The binder covered a surface of the bacterial addiction module toxin RelE made up of an exposed face of its β-sheet, an adjoining loop and the C-terminal tail. All structures and outcomes described here came from a predictive model, and real binding may differ.

The target sequence was: MAWKVEYKQGVLKDVSGLDRQVQRRLKKFIEELSQQDDPRLKGKALRGAERLWRYRVDDYRIVCEILDQTITIYVIRIGHRKDIYL

The starting design, a 94-residue minibinder, was: MKNLKVKKDGYSYSITKQETPNLYEAIIKDKDGNLVGDFLIVLEFGEKDGKPSVVVMEAIRIKSKDDKLGNKLLKKAVKLFAKKNKLILLPSKQ

Backbone model:
Amino acid sequence: MAWKVEYKQGVLKDVSGLDRQVQRRLKKFIEELSQQDDPRLKGKALRGAERLWRYRVDDYRIVCEILDQTITIYVIRIGHRKDIYL
Amino acid sequence: MKNLKVKKDGYSYSITKQETPNLYEAIIKDKDGNLVGDFLIVLEFGEKDGKPSVVVMEAIRIKSKDDKLGNKLLKKAVKLFAKKNKLILLPSKQ
């Protein structure tokens, strides 16, 4: 059963500034993620935030909520990765 | 928790609670209003020795012009946020 993919308002703006090849790779990854029985298995849980999951595609991070009740992957943000130590 | 919005030393700093619990967005701009950094951070609130505390659990860069400067200013933004909310800022758990 395929998961629904929804995008939080603003995500399309974040993506629109990226190289077209990068956009296609992100789209492909998200489409493949939606076909998994459990999309959590391809990602990592964000510590301290229930239901938030993070995925890596090249130098980018995809942050999602995984909503079991509606079988929905809700894409919150896509950002460029770099380690930040505080 | 009170959102942060201040101007200091030529920059503006904001940290704004997002819809998802514990999720915040940090926006830093220069004095001309140009974006310096946009960050997504996960904060966990707690207690240390009877006093309220905060720790950054995750930090993700959305966009920055100068990663080194952006990281430095993010650290300052979190410190200002903790001060405004009278919280002890604990070492990051990343």

Binder strands 3 to 5 lay across target Leu46, Leu52, Val63 and Arg77, while strands 4 and 5 and the helix gathered around Ile84 and Leu86 of the target's tail. Each round edited the template, meaning the best design up to that point.

The first round introduced V42F and Q94V, and the design ranked lower than the template. Binder Val42, on strand 4, had rested against target Gly48 and Ala49, while the binder's terminal Gln94 only grazed the tail. The variant could not be placed reliably on RelE. A phenyl ring may have been too bulky so near the target's loop backbone, although its effect was not isolated.

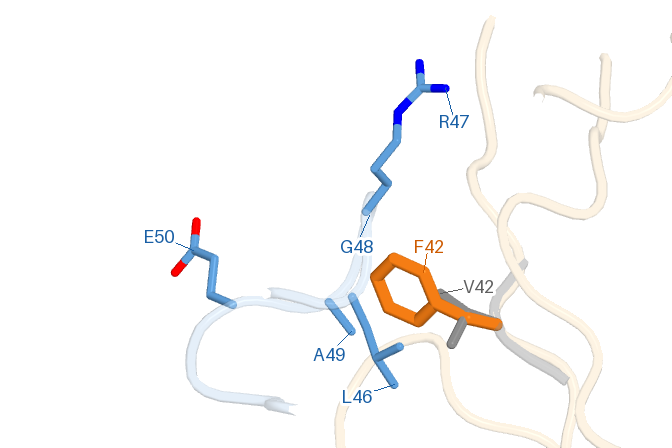
V42F is shown with the variant overlaid on the template's pose, the old side chain in gray, the new in orange and target Leu46 to Glu50 in blue. These views use one predicted model apiece and draw its polar contacts as dashes; a bond that most other predictions lack is treated as absent in the text.

With E19Y and L40D in round two, the modelled interface deteriorated. Binder Glu19, in a loop, had made no lasting contact, but Leu40 on strand 4 had lain against target Val63 and Arg77. No dependable binding mode emerged. Although aspartate can pair with arginine, the cost of burying its charge beside a valine plausibly outweighed that attraction.

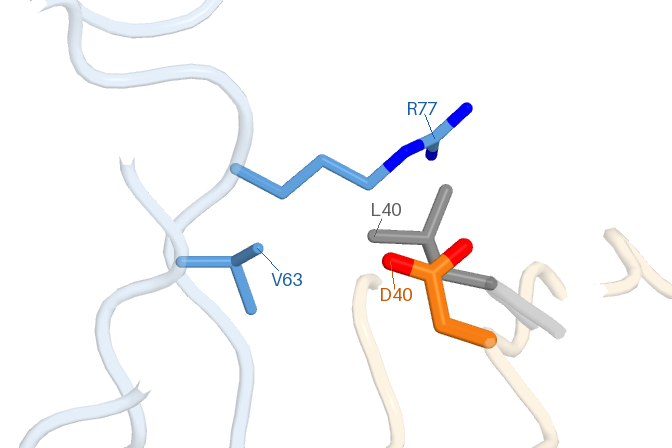
L40D is shown beside target Val63 and Arg77.

Round three combined N22D and M57I, leaving the design less likely to bind, by the model. The binder's loop residue Asn22 had hydrogen-bonded to the backbone of target Gly48, and Met57 on strand 5 had leaned on target Arg47. Aspartate lacks the amide donor of asparagine, and isoleucine lacks the reach of methionine. Either could have mattered, but the variant's placement was too uncertain to tell.

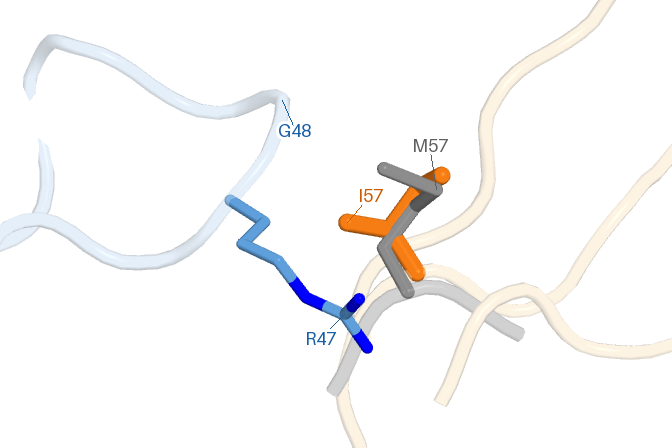
M57I is shown with target Arg47 and Gly48.

After R61Y and K75L in round four, the ranking was essentially unchanged and the template was retained. On binder strand 5, Tyr61 preserved the main-chain hydrogen bond to target His80 and the contact with Lys82, but lay against His80 in place of Ile84. In the helix, binder Leu75 still touched target Leu86 but gave up the lysine's hydrogen bond to the Tyr85 backbone. Binder Phe39, Leu74 and Ser92 also lost tail contacts, so this region seemed to tolerate some rearrangement.

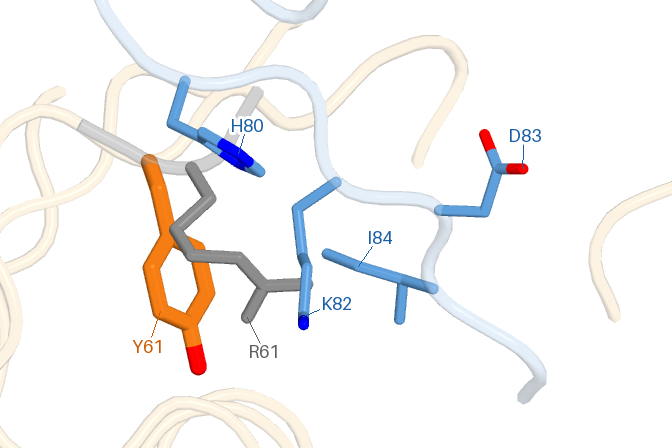
R61Y is shown among target His80, Lys82, Asp83 and Ile84.

Round five brought D38G, F39W and I62W, and the design ranked about level with the template, which stayed in place. Binder Trp39 on strand 4 met target Ile84, and Trp62 on strand 5 met target Arg77, as their predecessors had. Glycine removed only the faint contact of binder Asp38 with that arginine. The larger rings apparently fitted without finding new partners.

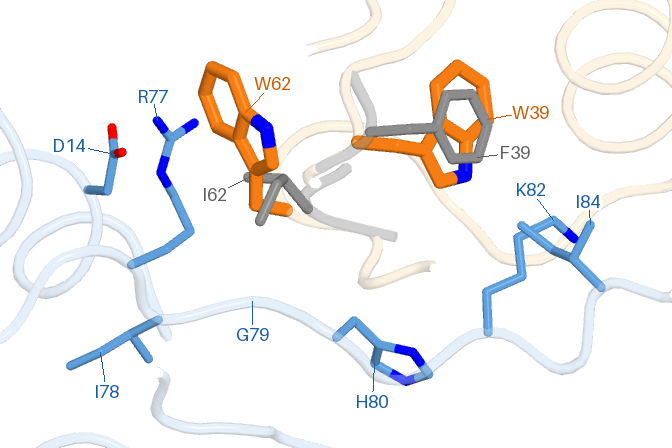
I62W and F39W are shown with target residues including Arg77, His80 and Ile84.

In round six, R61P and G70A greatly improved the modelled interface. Binder Arg61 had touched target Lys82 and Ile84, whereas Pro61 sat against Arg81 and Ile84. The main-chain hydrogen bond with target His80 passed to binder Ile62, which also reached target Gly79, and binder Ile60 gained contact with target Val63. Proline restricts the backbone and may have settled strand 5 into a better fit. Binder Ala70 only brushed target Arg81 but could have steadied the helix, so the credit could not be divided. Both edits entered the template.

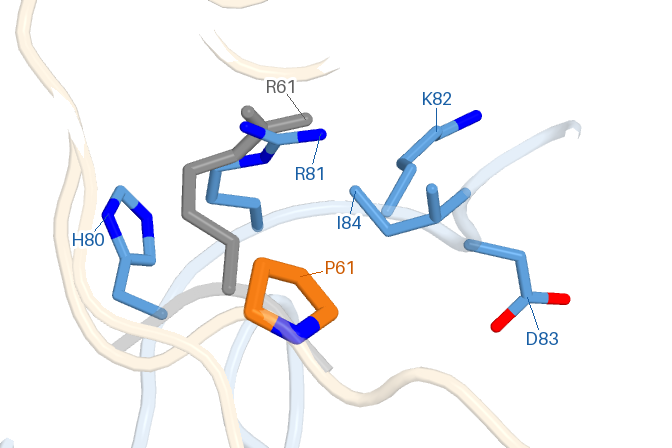
R61P is shown along the target segment from His80 to Ile84.

T20K and L23F followed in round seven, and the design ranked far lower. Binder Thr20, in a loop, had touched target Leu52 and hydrogen-bonded to Glu65; lysine formed a salt bridge with Glu65 but left Leu52. Binder Phe23 on strand 3 stayed on that leucine, while binder Leu40 and Glu58 lost their packing against target Val63 and Arg47, respectively. The larger side chains may have disturbed the seating of the sheet.

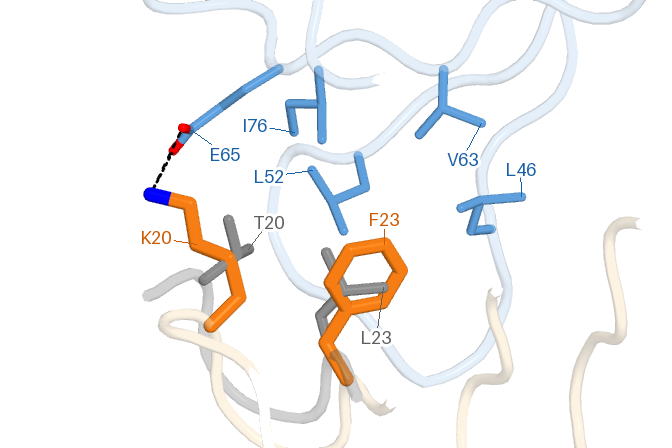
T20K and L23F are shown with target Leu46, Leu52, Val63, Glu65 and Ile76.

Round eight reversed charges through E25K and K75E, and the model judged binding far less likely. On strand 3, binder Glu25 had formed a salt bridge with target Arg77, and lysine put a like charge beside it. Binder Glu75 maintained contact with target Leu86, although neighbouring Leu74 lost it. Repulsion from the arginine was a likely cause, possibly compounded by looser packing at the tail.

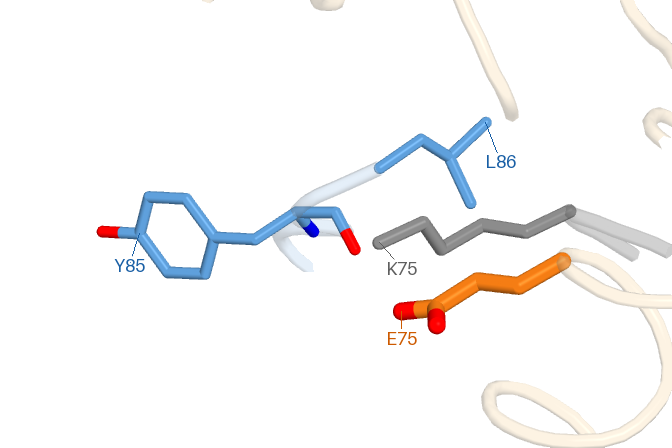
K75E is shown next to target Tyr85 and Leu86.

The ninth round made L23K, F39G and E58R, and the modelled interface deteriorated severely. Binder Leu23 and Phe39 had covered target Leu52 and Ile84. Binder Glu58, on strand 5, had touched target Leu46 and held Arg47 through both a salt bridge and a hydrogen bond to its backbone. The variant had no reliable placement, consistent with losing hydrophobic cover while setting arginine against arginine.

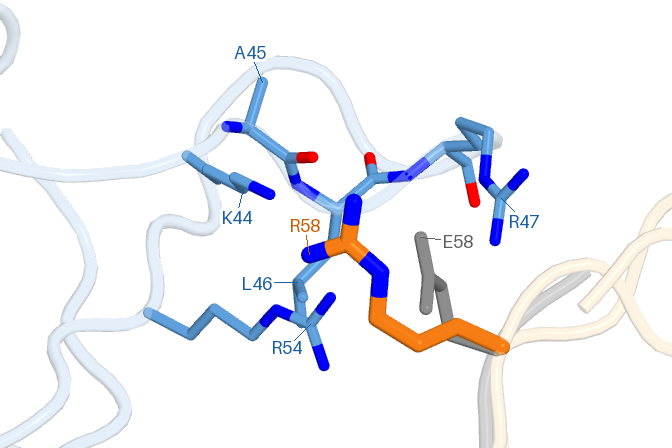
E58R is shown near target Lys44 to Arg47 and Arg54, with the variant overlaid on the template's pose.

With I60L and S64D, the tenth round's design ranked far below the template. Binder Ile60 on strand 5 had fitted against target Leu46 and Val63, and Ser64 in the following loop had hydrogen-bonded to target Arg81. The new complex was too uncertain to interpret. The hydrophobic patch may have preferred the β-branched shape of isoleucine, or aspartate may have unsettled the loop despite its complementary charge.

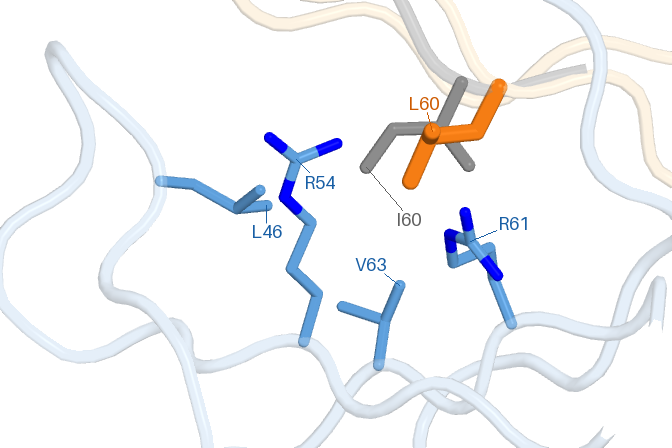
I60L is shown with target Leu46, Arg54, Arg61 and Val63.

Round eleven introduced Q18N, F39L and K93M, which made predicted binding much less likely. Binder Asn18, in a loop, turned a marginal contact with target Lys8 into a hydrogen bond. Binder Leu39 remained on target Ile84, and Met93, like the lysine before it, scarcely reached target Arg47. Binder Ala59 even gained a main-chain hydrogen bond with target Ile84. These contacts did not explain the decline.

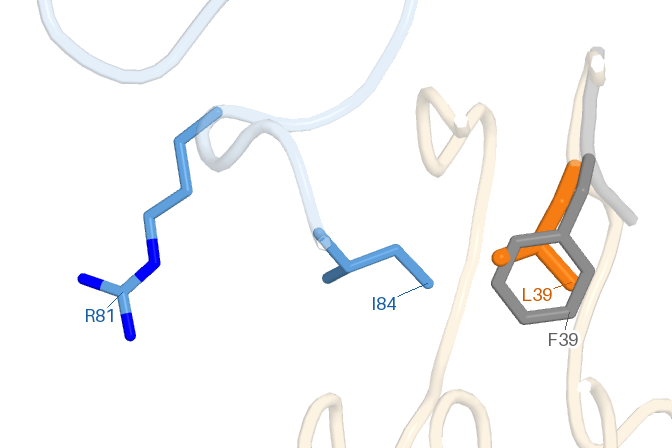
F39L is shown beside target Arg81 and Ile84.

The helix edits N71D and N85H came in round twelve, and the design ranked higher. Binder Asn71 had hydrogen-bonded to target Arg81; aspartate, nearly identical in shape, made this a salt bridge and stayed against Ile84. Binder position 85 had no persistent contact before or after, and binder Gln94 gained contact with target Tyr85. The charge pair was the more plausible source of the gain, and both edits were carried forward.

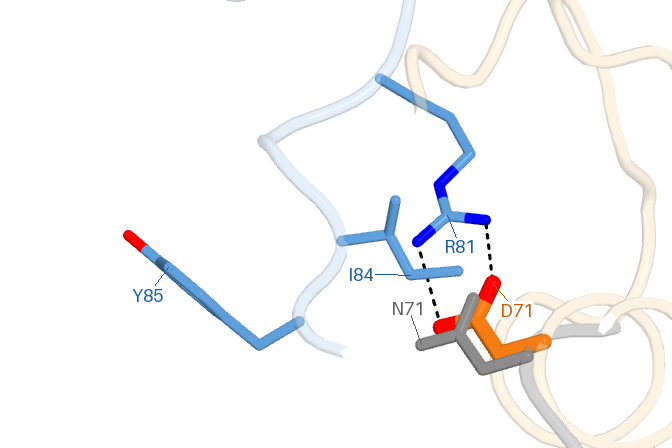
N71D is shown with target Arg81, Ile84 and Tyr85.

In round thirteen, E58K and P61E caused a steep deterioration of the modelled interface, and no trustworthy arrangement was found. Lysine replaced the acidic partner of target Arg47, while glutamate replaced the ring that had sat against target Arg81 and Ile84. As in round nine, a positive charge at binder position 58 accompanied a large loss, though neither round tested it alone.

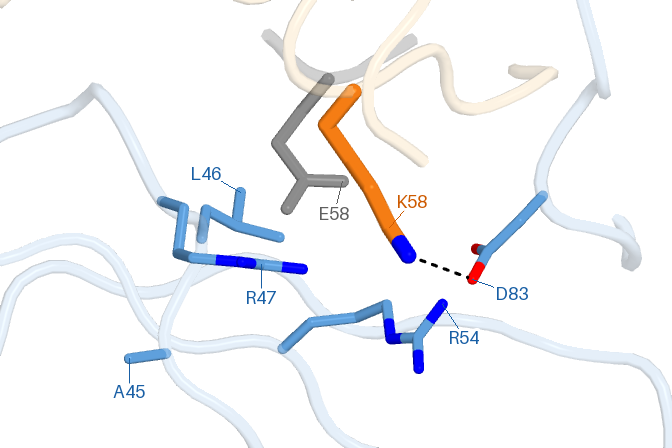
E58K is shown with target Ala45, Leu46, Arg47, Arg54 and Asp83.

Round fourteen joined E25A to the reversions P61R and D71N, and the design ranked much lower. The salt bridges from binder positions 25 and 71 to target Arg77 and Arg81 disappeared. Binder Arg61 hydrogen-bonded to target His80 and the Lys82 backbone, yet binder Ile60, Ile62 and Asp67 lost their packing against target Val63, Gly79 and Arg81, respectively. This partly undid round six, suggesting that close seating of strand 5 mattered more than the arginine's hydrogen bonds.

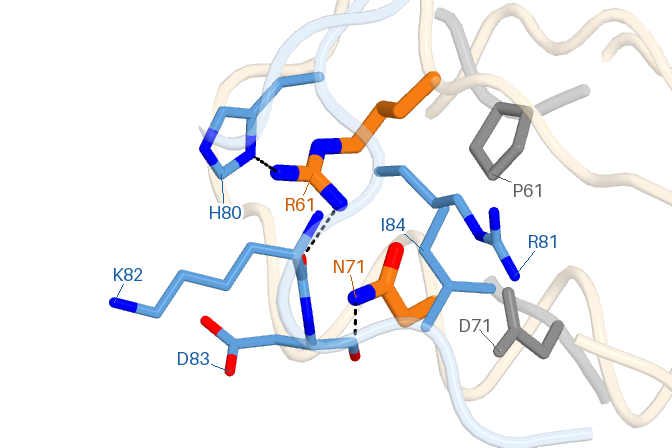
P61R and D71N are shown along target His80 to Ile84.

T20H, E25A and E44K, in round fifteen, made the design more likely to bind, by the model. Binder His20 kept the contact with target Leu52, extended to Ala49 and Glu50, and hydrogen-bonded to the Glu50 backbone instead of Glu65. Binder Ala25 gave up the salt bridge to target Arg77, and Lys44 on strand 4 lost the glutamate's contact with target Gly48. Histidine, whose flat ring can both pack and hydrogen-bond, was the likeliest contributor, and the lost bridge was dispensable in this setting. All three edits passed into the template.

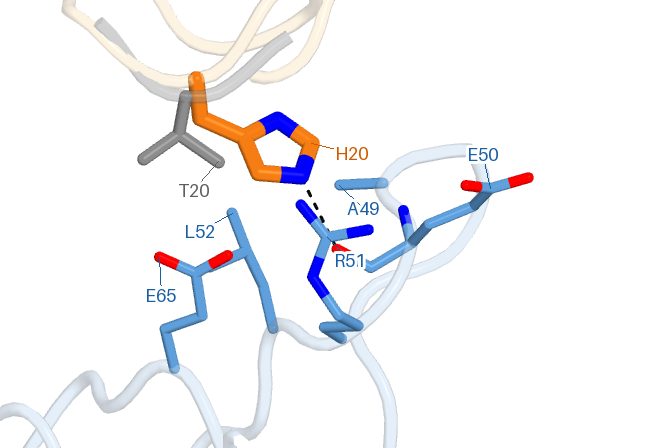
T20H is shown with target Ala49 to Leu52 and Glu65.

Round sixteen placed A59V and P61V on strand 5, and the design ranked lower. Binder Val59 still touched target Ile84 and Leu86, and Val61 still touched target Arg81 and Ile84, but binder Ser92 lost contact with target Leu86. Added bulk at position 59 may have nudged the tail, or valine may have lacked the backbone restraint of proline.

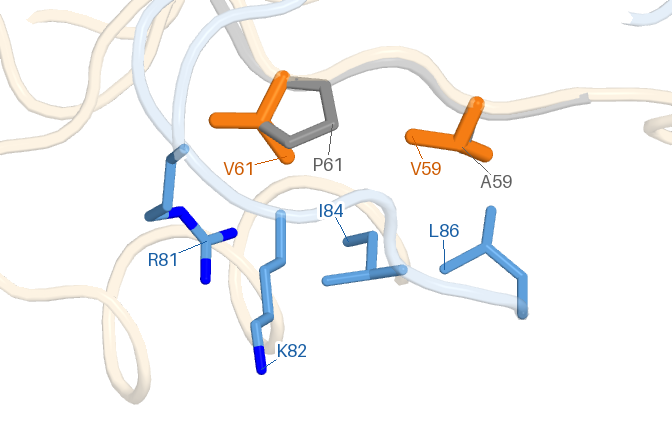
P61V and A59V are shown with target Arg81, Lys82, Ile84 and Leu86.

The best design overall was therefore that of round fifteen, carrying T20H, E25A, E44K, R61P, G70A, N71D and N85H. It ranked far above the starting design, and its interface was predicted with confidence.

Its sequence was: MKNLKVKKDGYSYSITKQEHPNLYAAIIKDKDGNLVGDFLIVLKFGEKDGKPSVVVMEAIPIKSKDDKLADKLLKKAVKLFAKKHKLILLPSKQ

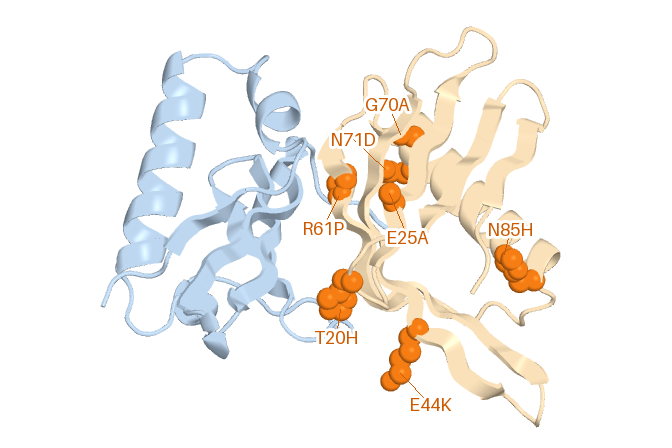
The whole final complex is shown with the target in pale blue, the binder in pale orange and the side chains that differ from the start as orange spheres.

Taken together, the predictions favored a closely fitted hydrophobic centre, although the grouped edits left each individual preference an inference. Binder Leu23, Leu40 and Ile60 covered target Leu52, Val63 and Leu46, while binder Phe39, Val56, Ala59 and Leu74 surrounded target Ile84 and Leu86. Proline was favored at binder position 61, alongside Ala70, with Ile62 bonding to the main chain of target His80. Around this centre, the model preferred acidic partners for the target's arginines: binder Glu58 for Arg47, and Asp67 and Asp71 for Arg81. Target Arg77 paired with binder Asp38 in the final design, where position 25 was neutral. Against the target loop from Gly48 to Glu50, the favored binder residues were a compact Val42 and the hydrogen-bonding His20 and Asn22.

The predictions argued against positive charge at binder positions 25 and 58, charged replacements for Leu23 or Leu40, and added bulk at positions 23, 42 and 59. Even conservative changes to leucine at positions 39 and 60 accompanied large losses, so the designs that ranked best kept the shape of the hydrophobic centre and matched the charges and backbone groups at its rim.